# Side-chain replacements in an antibody Fv against FliT

The target was the flagellar protein FliT from Halomonas, possibly a single domain of it.

Target sequence: MSSSDPRELSAADKQTLVLKRYEALRVLADEMLELARAETWNELIQQQARYVVEVERLSRMEQDLTFDAMGRERKATLLEAILESEREMRERLVARRDELGELIGSSQRKRDLSRAYRTGSGHNVVDAEHAFAVDPSRKSPGTP

Starting Fv, with its heavy chain (HC) and light chain (LC) each numbered sequentially: VH: QVQLQESGPGLVKPSETLSLTCTVSGFDLAFTQDHWVRQAPGKGLEWLGVIDDFGDAGYNTPFTSRLTISVDTSKNQFSLKLSSVTAADTAVYYCARSGVTYNTHWGQGTLVTVSS VL: EIVLTQSPDFQSVTPKEKVTITCRASQSIISILHWYQQKPDQSPKLLIKHVSKLISGIPSRFSGSGSGTDFTLTINSLEAEDAATYYCQQLTPRSSTFGQGTKLEIK

Structure prediction before any mutation:
């Protein structure tokens, strides 16, 4: 029985190995989404670092592989699931950023009102940019 | 039900090479990190090294000159060779596999005694 | 190399009391920290991954916390079956270290 040296893998064996890696990426993407839903951001960052590394390694392994029809269909199904998890995760990250921006703006408005009341001026100008920071870059250019 | 099973000789003579194999069943995901850990009698856990399913390995510094870890993903196996053993290498040897989300499964351990 | 130092090395404890075990790293850990339980003649058992994520099937009386160099395993209401040795572990993709262990015994 020959060793399973990667240099000796058939195209069918290499396709099988690549598809198992896509399945593992799906599992990882699902965990990352659960971490985002639970707002456990430090753990999410750790898992995202692993995700980036594994995507790069998979891309290199897949570089010259041609899938048969069943393999292409399986890859497409797995990739669709991965991208759906990434989309929801990005939506939650954007919502988190917006939440933090609102808390910062609210604190500033409370301080400004307190100052105005103490001086007796009553004049208070709220900066509209703090309240309406919809960032066009939320539509990530790389999101499929 | 993931199961890991260490196999290899329980008795090794000084100066020879300790060789162990871990066979994994019930685990079918890629991006594994496969570890060897040992525990001398009455002592704590000592990490020896890791290999991933791309064959990239890392070793605990004292062992870099004597330790080789290899993986055979088609057989769901990974192996340890520790050369030039002495009595100080007597320990229970554990294999462990971490998946992509770091859930980790351990074998039951196998005692290796280094004795003349 | 990151050295993990646990405290205490040994503790004799009364059931139903709260137990705290600390793990201090020689360098700040950005990577992964796990907690293990090991009973005599058994393999280590993963309790907590990623500092604070409880493994499925582990009782909720176990919890983990910490960041940087200081990490804590807490058993909120000790049960007799929790008598064991506990280890912290840090991991990077290419390396790992264990703490020296903390042995808990029942009074």
């Amino acid at each position: 029985m020959s060793s399973s040296d990667p240099r000796e893998l058939s195209a069918a064996d290499k396709q099988t190995l690549v598809l198992k890696r896509y399945e593992a990426l799906r599992v990882l993407a699902d965990e990352m989404l659960e971490l985002a839903r639970a707002e456990t951001w430090n753990e999410l960052i750790q898992q995202q670092a692993r995700y980036v590394v594994e995507v790069e390694r998979l891309s290199r392994m897949e570089q010259d592989l041609t899938f048969d029809a069943m393999g292409r269909e399986r890859k497409a199904t797995l990739l669709e699931a991965i991208l759906e998890s990434e989309r929801e995760m990005r939506e939650r990250l954007v919502a988190r950023r917006d939440e933090l921006g609102e808390l910062i703006g609210s604190s500033q408005r409370k301080r400004d009102l307190s100052r105005a009341y103490r001086t007796g001026s009553g004049h208070n100008v709220v900066d509209a940019e703090h309240a309406f920071a919809v960032d066009p870059s939320r539509k990530s250019p790389g999101t499929p | 039900q993931v199961q890991l099973q260490e196999s290899g000789p329980g008795l090794v003579k000084p100066s020879e090479t300790l060789s162990l194999t871990c066979t994994v069943s019930g685990f079918d995901l890629a991006f594994t990190q496969d570890h060897w850990v040992r525990q001398a009698p009455g002592k704590g856990l000592e990490w020896l090294g890791v290999i991933d399913d791309f064959g990239d390995a890392g070793y605990n510094t004292p062992f870099t000159s004597r330790l080789t870890i290899s993986v055979d993903t088609s057989k769901n196996q990974f192996s340890l060779k520790l050369s030039s053993v002495t009595a100080a290498d007597t320990a229970v040897y554990y294999c462990a596999r971490s998946g992509v989300t770091y859930n980790t499964h351990w074998g039951q351990g196998t005692l290796v005694t280094v004795s003349s | 190399e990151i050295v993990l130092t646990q405290s205490p090395d040994f503790q004799s404890v009364t059931p139903k009391e709260k137990v705290t075990i600390t793990c201090r790293a020689s360098q700040s850990i950005i990577s992964i920290l796990h907690w293990y339980q090991q009973k005599p003649d058994q393999s280590p058992k993963l309790l907590i991954k990623h500092v604070s994520k409880l493994i499925s099937g582990i009782p909720s009386r176990f919890s983990g916390s910490g960041s940087g160099t200081d990490f804590t395993l807490t058993i909120n209401s000790l049960e007799a079956e929790d008598a064991a040795t506990y280890y912290c572990q840090q991991l990077t993709p290419r390396s790992s270290t264990f703490g020296q262990g903390t042995k808990l015994e029942i009074k």

All structures and binding outcomes described here were computed, and none was measured.

## HC CDR3 and CDR1 against the target's helices

The first mutant, HC V100P, was predicted to bind far better than the starting design. In CDR3, HC Val100 had rested against the target's Ala24, Val27, Leu28 and Arg50, with a backbone hydrogen bond to Arg50. Proline gave up the packing on Arg50 but kept the rest and added a backbone bond to target Gln47. Among the shifts elsewhere, HC Phe31 reached target Leu28 and LC His50 bonded to target Glu31, while LC Ser52 lost its bond to target Glu43. Proline restricts the backbone while offering a nonpolar surface, so it may have held the loop in a shape suited to this hydrophobic patch. The mutant became the current lead.

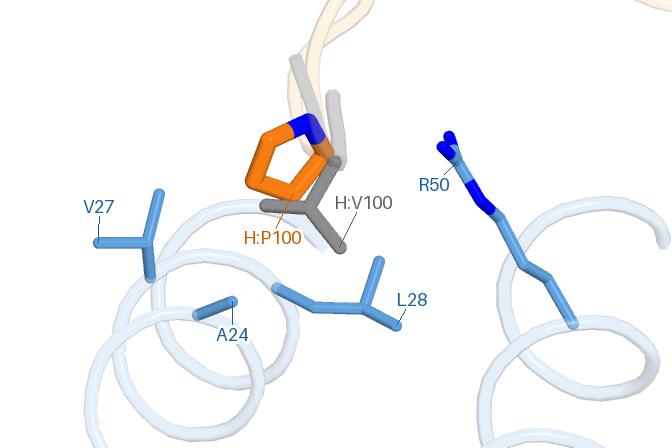
HC V100P beside target Ala24, Val27, Leu28 and Arg50, with the old side chain in gray, the new one in orange and target residues in blue. Throughout, dashed lines are the polar contacts of just the one model drawn; the text counts only contacts that most of the models share.

HC F31L, in CDR1, left predicted binding about the same. HC Phe31 had lain against target Arg21, Ala24, Leu25, Leu28 and Glu54. Leucine lost Arg21 and Leu28 but kept the others, along with a backbone bond to target Arg50. A smaller hydrophobic side chain apparently covered enough of this surface. The replacement was not kept.

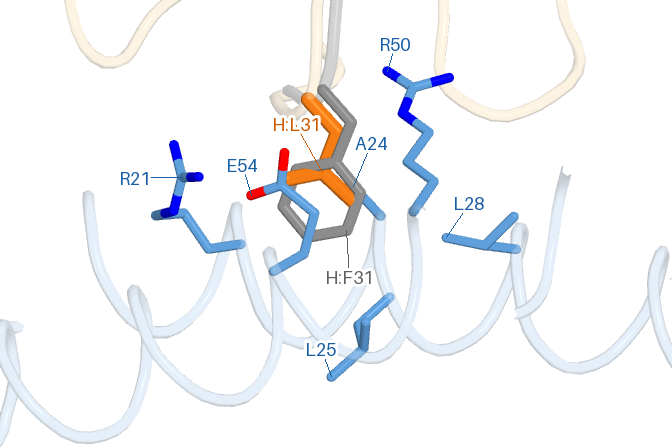
HC F31L with target Arg21, Ala24, Leu25, Leu28, Arg50 and Glu54.

## LC CDR2 and CDR3

With LC V51T and LC P93L together, predicted binding was stronger. In CDR2, LC Val51 had only grazed target Glu43, whereas threonine, similar in size but carrying a hydroxyl, formed a hydrogen bond to it. In CDR3, LC Pro93 had made faint contact with target Gln46, and leucine settled against target Arg50, whose long side chain offers packing surface as well as charge. Either replacement could have accounted for the gain, and both entered the current lead.

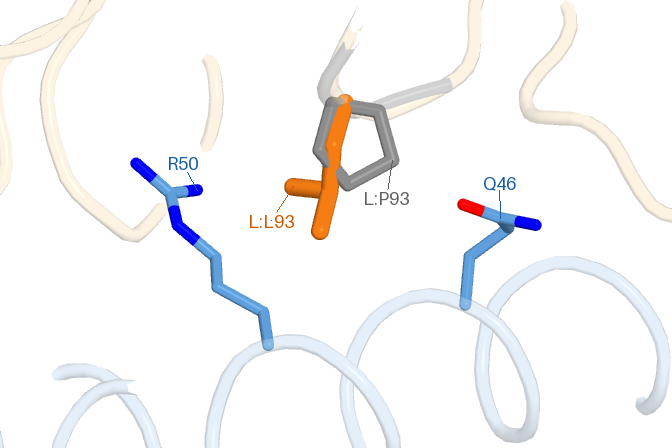
LC P93L near target Gln46 and Arg50.

The LC K53R mutant was predicted to bind about as well as the current lead. This CDR2 lysine had formed a salt bridge with target Glu34. Arginine paired with target Glu31 instead and leaned on target Leu35. Exchanging one acidic partner for another seems to have been an even trade, and lysine stayed.

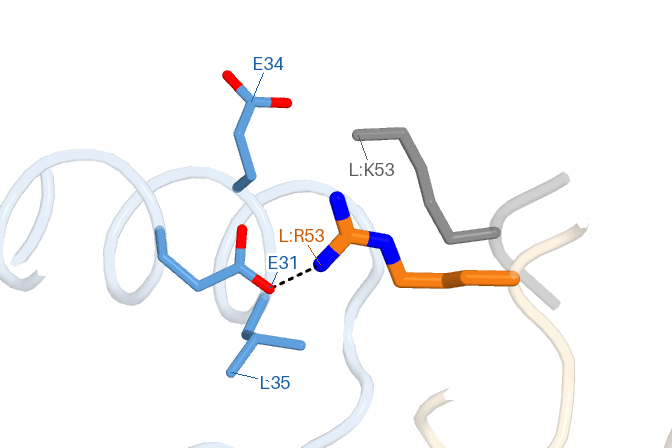
LC K53R with target Glu31, Glu34 and Leu35.

## Around HC CDR1 and CDR2

Combining HC F31Y with HC D56E made predicted binding weaker. Tyrosine kept most of the contacts of HC Phe31 but lost target Leu28, and glutamate preserved the salt bridge from HC Asp56 to target Arg57. Leucine at HC position 31 had also lost Leu28 without penalty, so that alone was a poor explanation. Nearby, HC Leu29 came away from target Glu23 and Ala24, and HC Pro100 lost its backbone bond to target Gln47. The added hydroxyl or the longer acid may have disturbed the fit, and neither was carried forward.

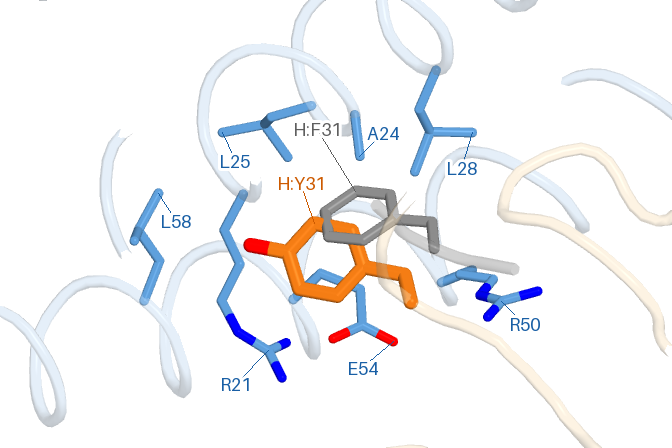
HC F31Y among target Arg21, Ala24, Leu25, Leu28, Arg50, Glu54 and Leu58.

The mutant carrying HC D28W and LC S31H was predicted to bind far worse. HC Asp28 had only brushed target Lys20, and tryptophan packed against it. LC Ser31, in CDR1, had lightly touched target Glu43 and Gln46, and histidine kept only the touch on Gln46. HC Leu29 also lost target Glu23. These modest changes did not explain so large a drop, although removing a negative charge near Lys20 may have contributed. Both replacements were dropped.

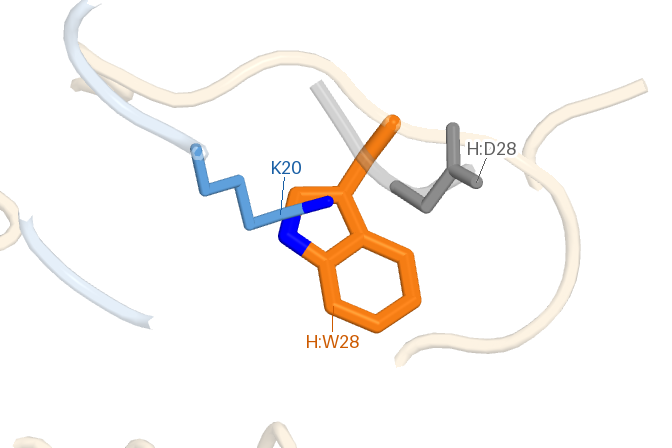
HC D28W next to target Lys20.

For HC L29R with HC F54P, predicted binding was far weaker. HC Leu29 had packed against target Glu23, Ala24 and Val27, and HC Phe54, in CDR2, against target Arg57 and Met61. The mutant could not be placed reliably on the target, so its contacts were unknown. A charge on a largely nonpolar patch could have been costly, as could a proline that removed an aromatic ring and constrained the loop. The current lead was unchanged.

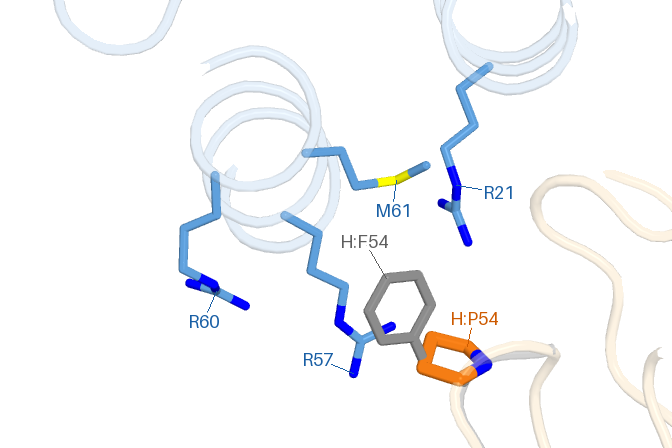
HC F54P with target Arg21, Arg57, Arg60 and Met61.

Pairing HC D28L with LC T51V gave a mutant predicted to bind far worse. Leucine, like HC Asp28 before it, scarcely reached target Lys20, while the return to valine removed the hydrogen bond from LC Thr51 to target Glu43. Packing also thinned elsewhere, as HC Leu29 lost target Glu23 and Ala24 and HC Pro100 lost target Val27. The result fitted a role for the threonine hydroxyl, the aspartate's charge or both, without separating them. Both residues stayed as they were.

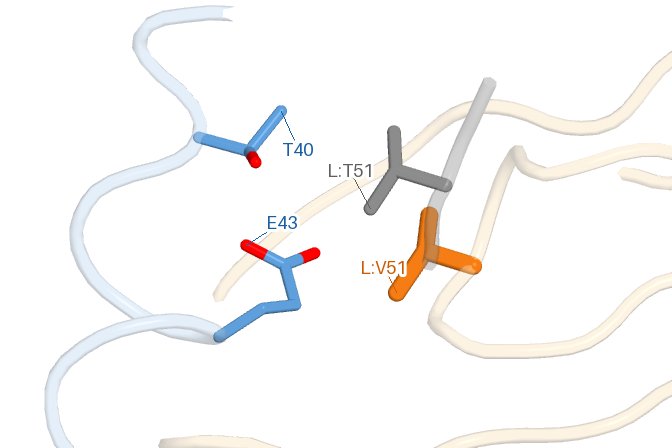
LC T51V near target Thr40 and Glu43.

## The LC loops at target Arg50 and Glu31

LC L93E weakened predicted binding. LC Leu93 had packed against target Arg50, but glutamate only skimmed that residue and target Gln46, forming no salt bridge. HC Leu29 and HC Ala30 also lost some packing. An opposite charge nearby does not guarantee an ion pair, and this site appeared to reward packing against the arginine. Leucine was retained.

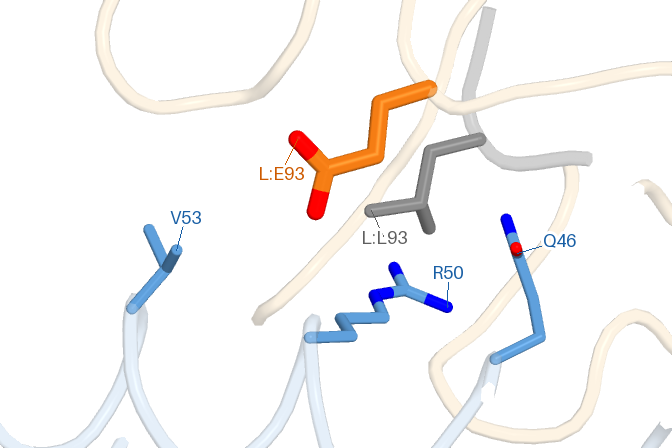
LC L93E beside target Gln46, Arg50 and Val53.

The CDR2 mutant LC H50K was predicted to bind far worse. LC His50 had hydrogen-bonded to target Glu31 while nestling against Glu31, Leu35 and Glu43. Lysine made a salt bridge to Glu31 but lost that packing, and across the interface HC Leu29 and HC Phe54 lost contacts too. The compact ring probably supplied a fit that a flexible charged chain could not, so histidine remained.

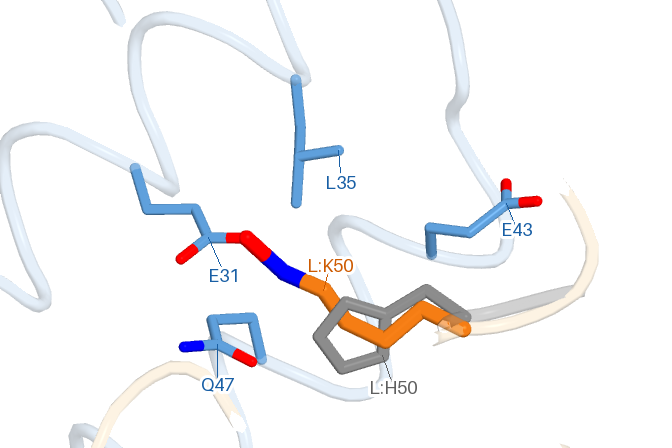
LC H50K with target Glu31, Leu35, Glu43 and Gln47, the old binder superimposed on the new pose.

## CDR1 of both chains

After HC A30W, predicted binding was far weaker. HC Ala30 had sat against target Lys20 and Arg21. Tryptophan kept both and also reached target Leu17, while neighboring HC Leu29 lost target Glu23. The contacts alone did not account for the size of the loss, but the large ring may have been hard to accommodate so close to the helix. Alanine stayed.

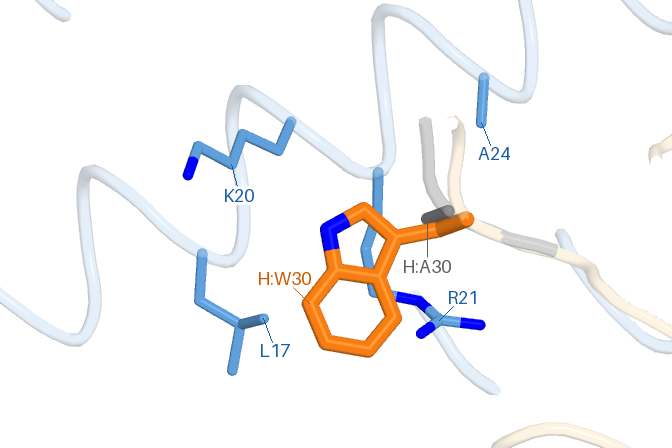
HC A30W against target Leu17, Lys20, Arg21 and Ala24.

HC F31L, this time with LC L33F, was predicted to bind better than the current lead. HC Leu31 kept the phenylalanine's contacts except for target Leu28. LC Leu33 had hardly met target Glu43, whereas LC Phe33 made a backbone hydrogen bond to it, as LC Thr51 now did too. HC Gln33 gained packing on target Arg50, although HC Pro100 lost its backbone bond there. Because the new bonds involved backbone, a small repositioning of the loops seemed more likely than direct help from the new ring. Both replacements joined the current lead.

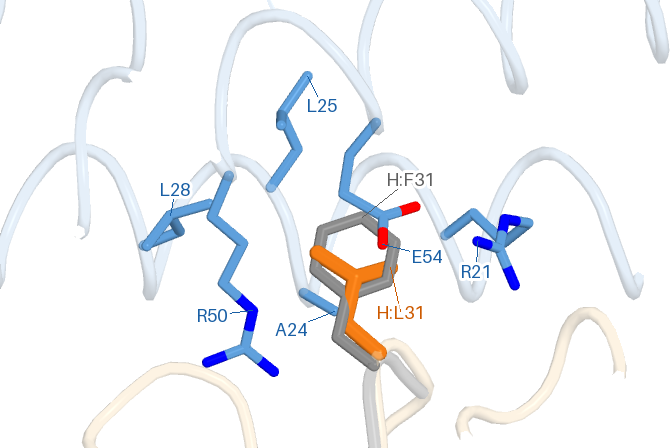
HC F31L among target Arg21, Ala24, Leu25, Leu28, Arg50 and Glu54.

Reversing one of them with LC F33L made no appreciable difference to predicted binding. This position's backbone bond to target Glu43 faded to a marginal contact, while HC Gln33 gained a hydrogen bond to target Arg50. LC Phe33 therefore looked dispensable. That pointed toward HC Leu31 as a contributor to the preceding gain, though it had been neutral in an earlier design and any benefit may have depended on the other replacements. The current lead kept LC Phe33.

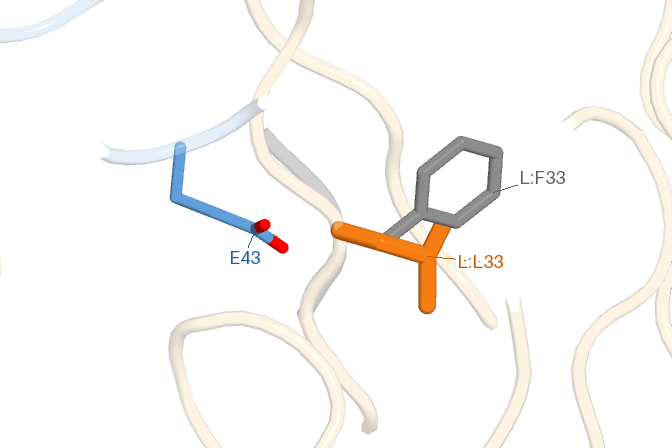
LC F33L next to target Glu43.

## CDR3 of both chains

With HC Y102I and LC L93R, predicted binding was essentially unchanged. Isoleucine lay against target Gln47 as HC Tyr102 had. Arginine preserved the packing of LC Leu93 on target Arg50, despite bringing a positive charge close to target Arg57. HC Pro100 regained its backbone bond to target Arg50, and LC Thr51 lost its backbone bond to target Glu43. Taken with the glutamate result, this suggested that packing mattered more than charge at LC position 93, although the two replacements could have offset each other. Neither was kept.

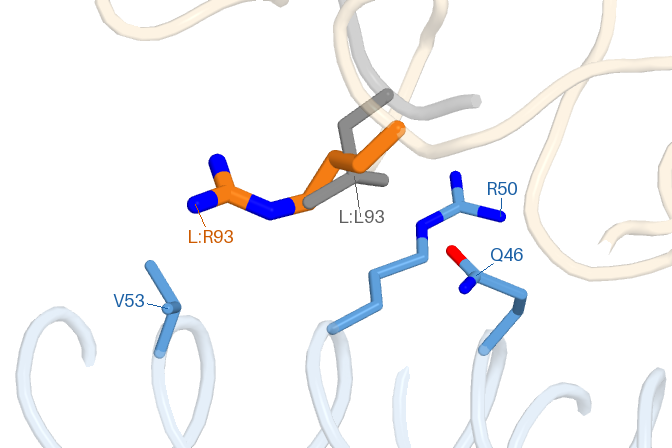
LC L93R beside target Gln46, Arg50 and Val53.

## The interface as a whole

The best design overall carried HC F31L and V100P with LC L33F, V51T and P93L. It was predicted to bind far better than the start, with a confidently modelled interface.

Final sequence: VH: QVQLQESGPGLVKPSETLSLTCTVSGFDLALTQDHWVRQAPGKGLEWLGVIDDFGDAGYNTPFTSRLTISVDTSKNQFSLKLSSVTAADTAVYYCARSGPTYNTHWGQGTLVTVSS VL: EIVLTQSPDFQSVTPKEKVTITCRASQSIISIFHWYQQKPDQSPKLLIKHTSKLISGIPSRFSGSGSGTDFTLTINSLEAEDAATYYCQQLTLRSSTFGQGTKLEIK

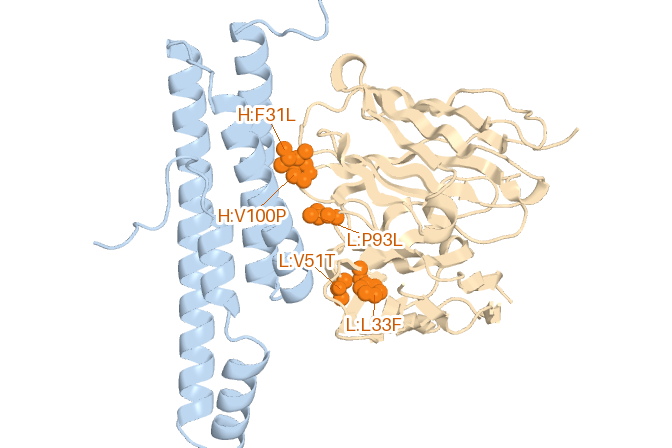
The whole final complex, with the target in pale blue, the binder in pale orange and the side chains that differ from the start as orange spheres.

The predictions favored nonpolar side chains over the target's Ala24, Leu25, Val27 and Leu28, most clearly proline at HC 100, with leucine or phenylalanine at HC 31 and a small alanine beside it at HC 30. Around that patch, the favored designs retained salt bridges from HC Asp52, Asp53 and Asp56 to target Arg21 or Arg57, and from LC Lys49 to target Glu31. On the LC side, the predictions preferred histidine at position 50, a hydroxyl at 51 for target Glu43, and a side chain at 93 able to lie against target Arg50. The evidence for LC 51 came only from paired replacements.

The predictions disfavored tryptophan at HC 30, lysine at LC 50 and glutamate at LC 93. Paired replacements also argued, less specifically, against giving up HC Asp28, Leu29 or Phe54, and against combining HC Tyr31 with HC Glu56. Overall, modelled binding benefited more from a close fit than from added bulk or charge.